Editing an antibody Fv against a plant SKP1-like protein

The starting design is an antibody Fv that lies across a mostly helical surface of its target, a SKP1-like protein from green plants.

Target sequence: MDEKVKLRSADGEIFEVDADVAFSSLTIKNMIEDTGASTPVPVPNVNSKVLSKIIEYCNYHVEQERKAGNADEQTKSQLETESKRWDKDYINVDQAVLYDLILAANFLNIKGLLDLCCQTVAEIIKGKTPEQIRQYFHIKNDFTPEEEEEVRKENQWAFE

Starting design: VH: QVQLVQSGAEVKKPGASVKVSCKASGYTFTKLPINWVRQAPRQGLEWMGMIFPIYGQTRYAQKFKDRVTMTRDTSTSTVYMELSSLRSEDTAVYYCARTSLGLPIIGFDYWGQGTLVTVSS VL: DIVMTQTPLSLSVTPGQPASISCRSSESLDGSSELRSLYWYLHKPGQPPQLLIYLTSVRASGVPDRFSGSGSGTDFTLKISRVEAEDVGVYYCMQSSLFTATFGGGTKVEIK

The predicted pose of the binder on its target:
């Protein structure tokens, strides 16, 4: 008897999900509570590629919560182990996808996904040098070499 | 080159509001959070909050959450910090600062020049 | 909010001598929950704060090797092996996560 909700990505693609899956996002839940879900709920600034990946996460974990309902402690422990394995495979993605997921999970207020992403970043940077960290992330988020050199020259004043 | 350029100094009376701007250039504005930090005379640095420009989502320090509003305009690559119900203790230099890499790994790598806000009767 | 406590409040140091500044957090900064990290900044009057150390111990670009950071859990230290005249200013530790940041109260370093 669960009602379906339609979500519209930033690039206009429609995704139909169960209401409790949509409610995994506190942001989407608040939108639905404020304006209803009779028309597709817009998810601004999250493209269809990223939204699809987020829905995959939410679908899986809502289903795991449904299985855990009145289950005994042995079954709950097994489900938790399965979820950790699934999460590991799910988040085994390129750095660009990981970064997009972090930004979108924060916007959509999906705590479990954000925590998974943050843990993954922490594991990635562990044991790396500053240059290795900048190489891993900086292609998408930082300057050209020329721009970086110009900033360094301007900041040189502060230490002279 | 990355620059954060802030609006000019302001003088306000108690009870008024002030809105300070911070225009970003030299990088993709929407990818990196902007923080606001202030320093009152003879006081330490105080983090006020941050904004994620891509979605406009904000996080505020508890001390300021009832009086501060941060917004952005992606078309002008500008963030704004508005502080309402001003008091004399709000007299301070207000800085905007960029989170490096979009994640708090390297900290705040570029700072605006600061904006002096004076609250006096 | 995580509280950051710095000691001492001020240091008066003979040029060429070492200085040490302590920073303690109200919660452990270990772990990955919100990407909590520890930083050190130097704030000289009339200038914006400048990053010295990030990830507890990594020097920012252009920072002399006489600066070093260490620590874990709740206890962190900035050391200056030989204080020079240009090192005068107020030093701040800062913790940050994805969602918040908190500065310590600051330590003023002066030359005597």
């Amino acid at each position: 008897m669960d009602e379906k909700v339609k979500l519209r990505s930033a690039d206009g693609e429609i995704f139909e999900v169960d209401a409790d899956v949509a409610f995994s996002s506190l942001t989407i839940k608040n939108m639905i509570e404020d304006t209803g879900a009779s028309t597709p709920v817009p998810v601004p600034n999250v493209n269809s590629k990223v939204l699809s990946k987020i829905i995959e996460y939410c679908n899986y974990h809502v289903e795991q919560e449904r299985k855990a309902g009145n289950a005994d402690e042995q079954t709950k422990s097994q489900l938790e182990t399965e979820s950790k394995r699934w999460d590991k495979d799910y988040i085994n993605v390129d750095q660009a996808v990981l970064y997009d997921l972090i930004l979108a999970a924060n916007f959509l207020n999906i705590k479990g996904l954000l925590d998974l992403c943050c843990q993954t970043v922490a594991e990635i940077i562990k044991g790396k040098t500053p240059e290795q960290i900048r190489q891993y992330f900086h292609i998408k988020n930082d300057f050209t070499p020329e721009e970086e050199e110009e900033v360094r020259k301007e900041n040189q004043w502060a230490f002279e | 080159q990355v620059q954060l350029v802030q609006s000019g100094a302001e003088v306000k009376k108690p009870g008024a509001s002030v809105k300070v701007s911070c225009k970003a250039s030299g990088y993709t504005f929407t990818k990196l959070p902007i923080n606001w930090v202030r320093q009152a005379p003879r006081q330490g640095l105080e983090w006020m909050g941050m904004i994620f420009p891509i979605y406009g989502q904000t996080r505020y320090a508890q001390k300021f959450k009832d009086r501060v509003t941060m917004t952005r305009d992606t078309s002008t690559s500008t963030v704004y910090m508005e502080l309402s119900s001003l008091r004399s203790e709000d007299t301070a230099v207000y800085y905007c600062a960029r989170t490096s890499l979009g994640l708090p790994i390297i900290g705040f790598d570029y700072w605006g020049q600061g904006t002096l806000v004076t609250v006096s009767s | 909010d995580i509280v950051m406590t710095q000691t001492p409040l001020s240091l008066s140091v003979t040029p060429g001598q070492p200085a040490s500044i302590s920073c303690r957090s109200s919660e452990s900064l270990d772990g990955s929950s919100e990407l909590r990290s520890l930083y050190w900044y130097l704030h000289k009057p009339g200038q914006p704060p400048q990053l010295l150390i990030y990830l507890t111990s990594v020097r920012a670009s252009g920072v002399p090797d006489r600066f070093s950071g260490s620590g874990s859990g709740t206890d962190f230290t900035l050391k200056i092996s030989r204080v020079e005249a240009e090192d005068v200013g107020v030093y701040y530790c800062m913790q940050s996560s994805l969602f918040t940041a908190t500065f310590g109260g600051g330590t003023k370093v002066e030359i005597k």

Residues are numbered sequentially along each chain, not by an antibody scheme. All structures and outcomes here are computed predictions that no measurement has verified.

In CDR-H2, heavy-chain Tyr55 lies among target Asn45, Val46, Leu103, Ala104 and Phe107. In CDR-H3, heavy-chain Leu103 and Ile105 cover a hydrophobic stretch that includes target Tyr99, Val121, Ile125 and Phe137. Light-chain Ser32 and Leu35 rest along the target helix bearing Cys118 to Ala122, and light-chain Phe99 meets target Asn106 and Leu114. Each variant is made from, and compared with, the best design so far, called the parent.

If we introduce heavy-chain K31N, the prediction is much looser binding. In the parent, this CDR-H1 lysine has a backbone hydrogen bond with target Tyr99, while the variant cannot be placed reliably on the target. Asparagine keeps the backbone, so that bond alone does not explain the loss; lysine's charge or reach may matter.

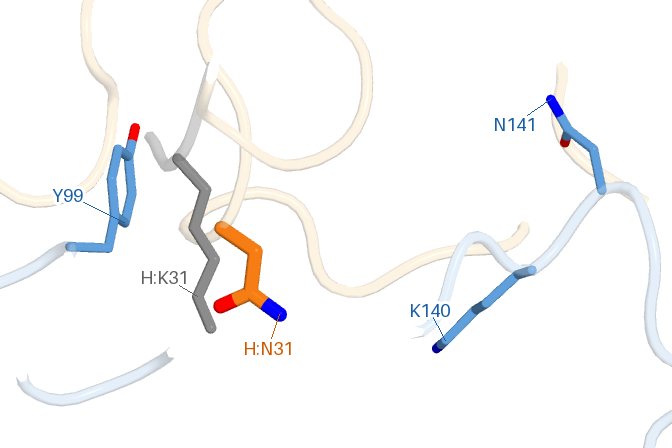
Heavy-chain K31N, with the old side chain in gray, the new one in orange, and target Tyr99, Lys140 and Asn141 in blue. These views use one predicted model apiece and draw its polar contacts as dashes; the text follows the consensus of the predictions, so the two can differ.

With heavy-chain Y55D + I105N included, the binder is expected to underperform the parent. The edits remove the ring lying against target Val46, Leu103 and Phe107, and the isoleucine touching target Ile125 and Phe137. No dependable pose emerges. Small polar groups probably suit these greasy surfaces poorly, but the two effects cannot be separated.

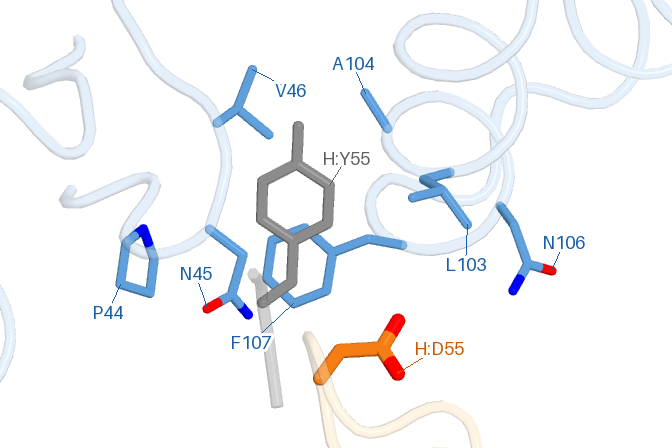
Heavy-chain Y55D, with target Asn45, Val46, Leu103, Ala104 and Phe107.

For the light-chain F99L variant, predicted affinity falls sharply relative to the parent. The CDR-L3 phenylalanine rests against target Asn106 and Leu114, and with leucine the binding arrangement becomes uncertain. Both residues are hydrophobic, which suggests that the ring's size or flat face is what counts.

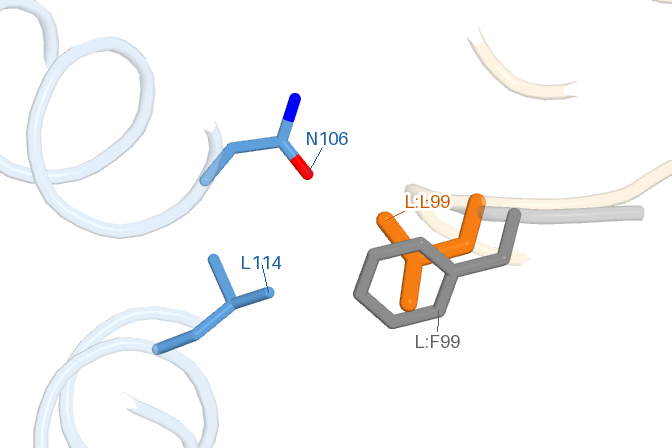
Light-chain F99L, with target Asn106 and Leu114.

Heavy-chain I105L brings no real departure from the parent's computed affinity. Leucine keeps isoleucine's contacts with target Ile125 and Phe137 and adds target Val121. The pose shifts, and light-chain Tyr54 gains a hydrogen bond to target Arg134. Either aliphatic shape appears to serve, and the added contacts bring no evident benefit, so the edit is not kept.

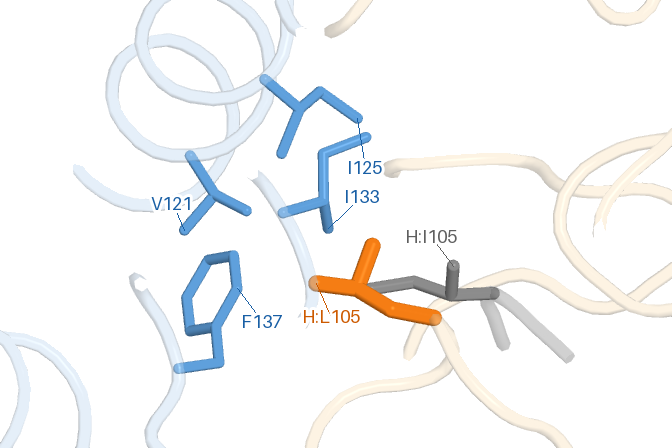
Heavy-chain I105L, with target Val121, Ile125, Ile133 and Phe137.

The heavy-chain Y55R variant loses predicted affinity. Arginine leaves the patch that tyrosine occupies and touches target Phe159 instead. As the Fv moves, it picks up contacts elsewhere, including heavy-chain Phe52 with target Tyr99, but light-chain Phe99 loses target Leu114. A flexible, charged side chain seems a poor substitute for a ring on this largely nonpolar patch.

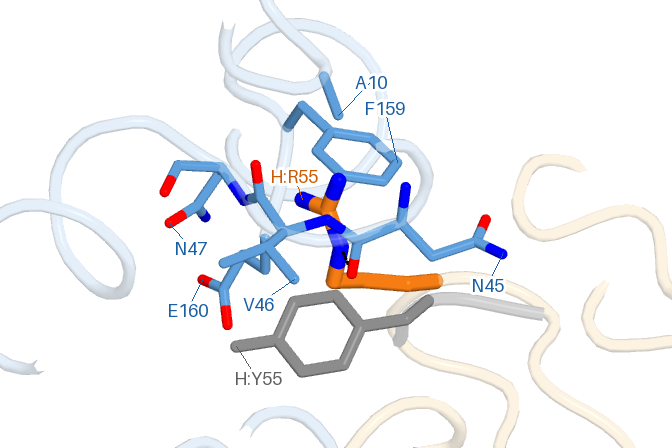
Heavy-chain Y55R, with the old binder laid onto the new pose near target Asn45, Val46 and Phe159.

If we combine heavy-chain Y110F + light-chain F99L, modelled binding is much looser. The parent's residues touch target Phe143 and target Asn106 and Leu114, respectively, whereas the variant has no trustworthy pose. Light-chain F99L causes a large drop alone and could account for this one, leaving the role of the tyrosine hydroxyl unknown.

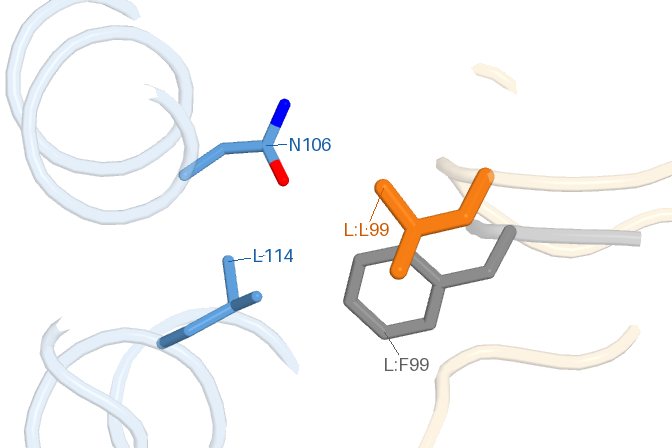
Light-chain F99L in the double variant, with target Asn106 and Leu114.

With light-chain Y54V included, the binder is expected to track the parent closely. This framework tyrosine only grazes target Pro130, while valine, in a shifted pose, meets target Ile139. Light-chain Val58 gains target Ile133, but heavy-chain Ile105 loses target Ile125, and light-chain Arg59 approaches the likewise positive target Arg134. These changes plausibly cancel, and the parent stays.

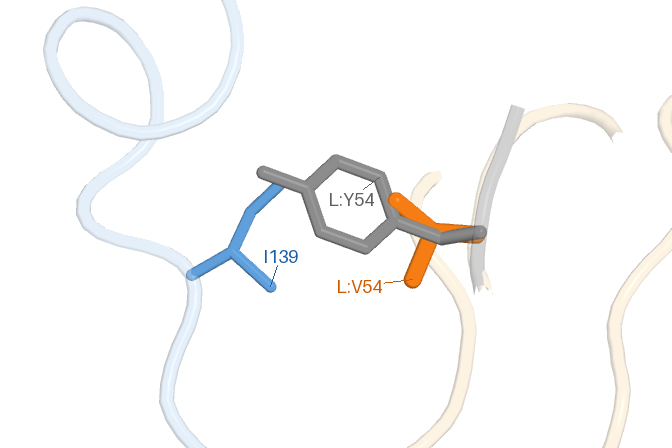
Light-chain Y54V, with the old binder laid onto the new pose near target Ile139.

For the heavy-chain Y55K variant, computed affinity falls far below the parent's. Tyrosine's broad contact, spanning target Asn45 and Val46 and the helix bearing target Phe107, gives way to an unresolved pose. Aspartate, arginine and lysine here all appear in poorer variants, consistent with a site that prefers an uncharged aromatic residue.

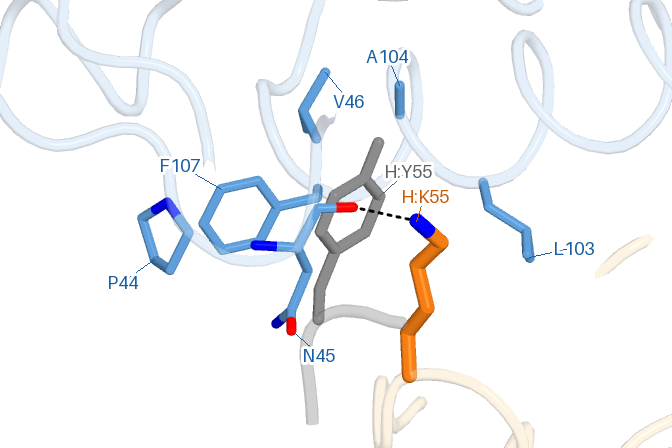
Heavy-chain Y55K, with target Asn45, Val46, Leu103, Ala104 and Phe107.

Heavy-chain I54V makes no appreciable difference to predicted affinity. The backbone hydrogen bond with target Asn45 survives a shift in pose, and valine also touches target Leu103. Removing one carbon from a beta-branched side chain probably matters little when the main interaction involves backbone. The edit is not carried forward.

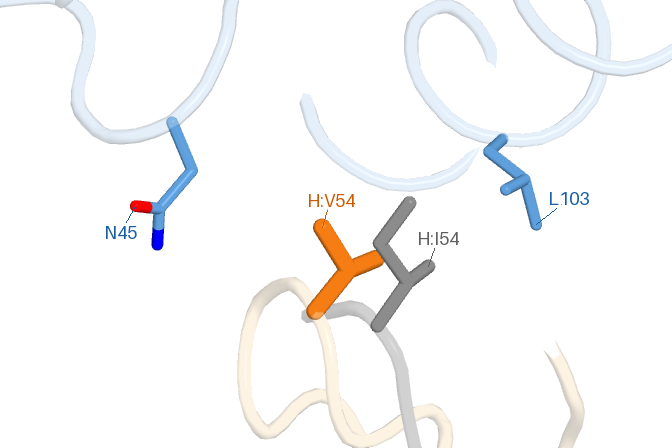
Heavy-chain I54V, with target Asn45 and Leu103.

The light-chain S32K variant keeps roughly the parent's modelled affinity. Serine sits against target Gln119, whereas lysine merely brushes target Cys118 and Gln119. The pose adjusts, bringing heavy-chain Leu101 onto target Phe137. This CDR-L1 position seems tolerant, and serine is retained.

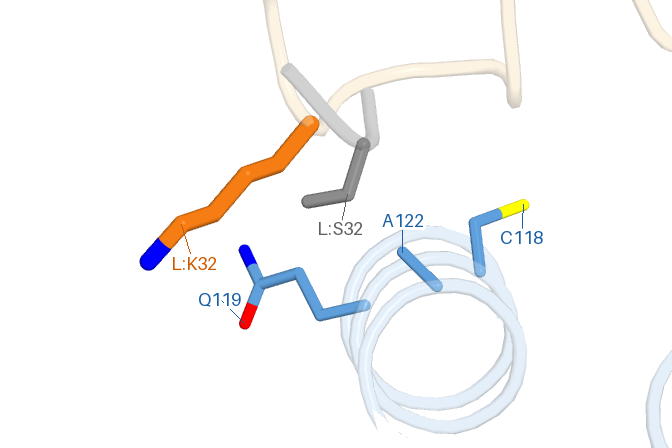
Light-chain S32K, with target Cys118, Gln119 and Ala122.

If we introduce light-chain Y54W, the prediction is tighter binding. Where tyrosine scarcely reaches target Pro130, tryptophan lies against target Arg134. Heavy-chain Leu101 also gains target Phe137, although light-chain Leu35 loses target Cys118. An indole offers a broad face to an arginine, and it may span a gap that tyrosine and valine cannot. This variant becomes the parent.

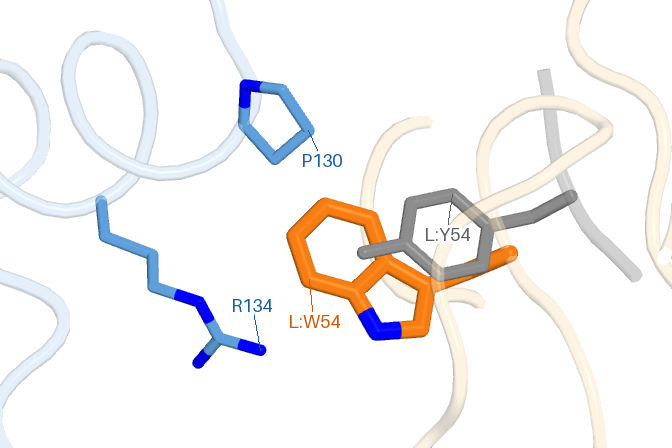
Light-chain Y54W, with target Pro130 and Arg134.

With heavy-chain L101I included, the binder is expected to underperform the new parent. Leucine touches target Phe137 and Ile139; isoleucine keeps the former and trades the latter for target His138. In the shifted pose, heavy-chain Arg59 loses its hydrogen bond to target Asn106, and heavy-chain Leu103 leaves target Phe137. Branching closer to the backbone may disturb how CDR-H3 sits.

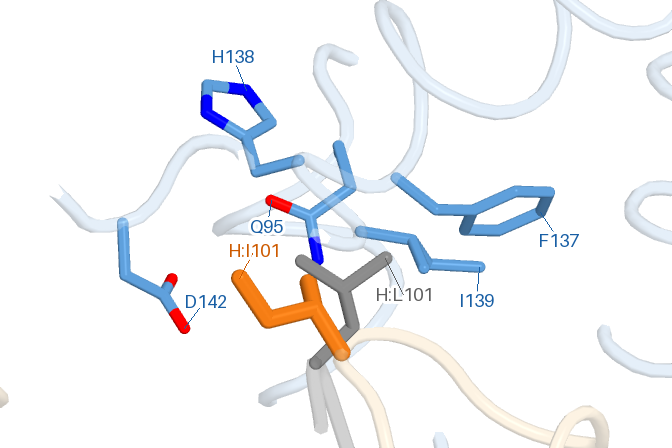
Heavy-chain L101I, with target Phe137, His138 and Ile139.

For the heavy-chain P104L variant, predicted affinity rises greatly. Proline makes no consistent target contact, but leucine rests on target Tyr99. The Fv resettles so that heavy-chain Leu103 reaches target Gln95 and Leu98, and heavy-chain Ile105 exchanges target Ile125 for Val121. Heavy-chain Leu101 lets go of target Phe137 and Ile139. Both the added nonpolar surface and release from proline's backbone constraint may help. This variant, which also carries light-chain Y54W, becomes the parent.

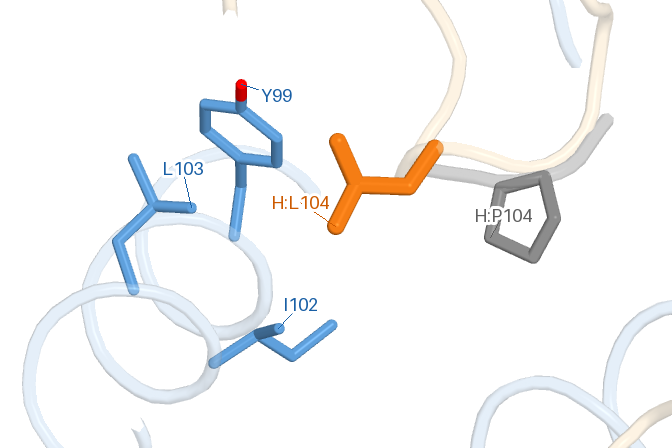
Heavy-chain P104L, with the old binder laid onto the new pose near target Tyr99, Ile102 and Leu103.

Heavy-chain G102M brings a steep decline from the parent's computed affinity. Glycine only skims target Phe137, and methionine makes fuller contact with it. However, the pose moves: heavy-chain Ile106 and light-chain Trp54 both lose that ring, and heavy-chain Ile105 loses target Val121. Glycine probably supplies room or a backbone turn that its neighbors need.

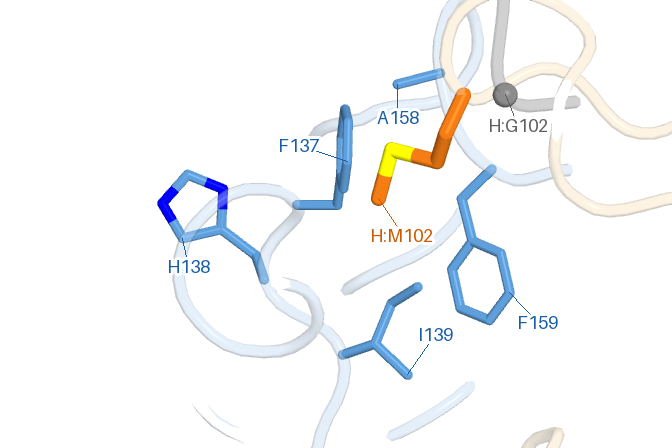
Heavy-chain G102M, with target Phe137, His138, Ile139 and Phe159.

The heavy-chain F52I + light-chain G31L variant gains predicted affinity. Heavy-chain Ile52 touches target Leu103, as phenylalanine does. Light-chain Gly31 has no lasting contact, whereas leucine covers target Val121, Ala122 and Ile125. Heavy-chain Ile105 regains target Ile125, light-chain Leu35 trades target Ala122 for Cys118, and light-chain Leu98 replaces its neighbor Phe99 on target Leu114. Light-chain Arg59 loses a backbone hydrogen bond with target Arg134. The new leucine's hydrophobic coverage is a plausible cause of the gain, but neither edit is tested alone. Both are kept.

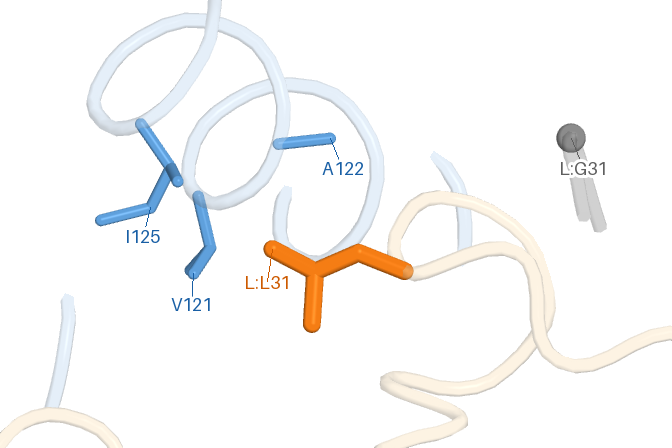
Light-chain G31L, with the old binder laid onto the new pose near target Val121, Ala122 and Ile125.

The best design overall carries heavy-chain F52I + P104L and light-chain G31L + Y54W. It is predicted to bind far better than the start, and its interface is modelled with confidence.

Final design: VH: QVQLVQSGAEVKKPGASVKVSCKASGYTFTKLPINWVRQAPRQGLEWMGMIIPIYGQTRYAQKFKDRVTMTRDTSTSTVYMELSSLRSEDTAVYYCARTSLGLLIIGFDYWGQGTLVTVSS VL: DIVMTQTPLSLSVTPGQPASISCRSSESLDLSSELRSLYWYLHKPGQPPQLLIWLTSVRASGVPDRFSGSGSGTDFTLKISRVEAEDVGVYYCMQSSLFTATFGGGTKVEIK

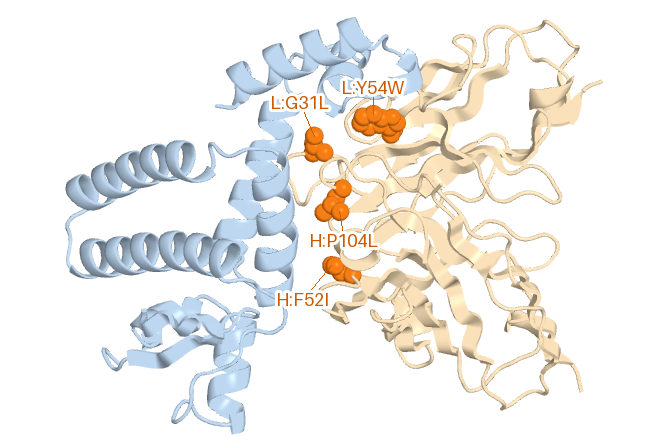
The whole final complex, with the target in pale blue, the binder in pale orange, and side chains that differ from the start as orange spheres.

Against this target, the predictions favor broad hydrophobic coverage of the helices. Aliphatic residues at heavy-chain positions 103 to 106 cover target Tyr99, Val121, Ile125 and Phe137, with leucine preferred over proline at 104 and either leucine or isoleucine serving at 105. Light-chain Leu31 and Leu35 extend that surface. Aromatic rings are favored at heavy-chain 55, light-chain 99 and light-chain 54, where tryptophan ends up against target Ile133 and Phe137. Polar contacts complete the interface: heavy-chain Lys31 forms a salt bridge with target Asp100 in the final model, and heavy-chain Gln57 and Arg59 hydrogen-bond to target Asn106.

The predictions disfavor charge at heavy-chain 55, asparagine at heavy-chain 31, isoleucine at heavy-chain 101, a bulky replacement for heavy-chain Gly102, and exchanging the ring of light-chain Phe99 for leucine.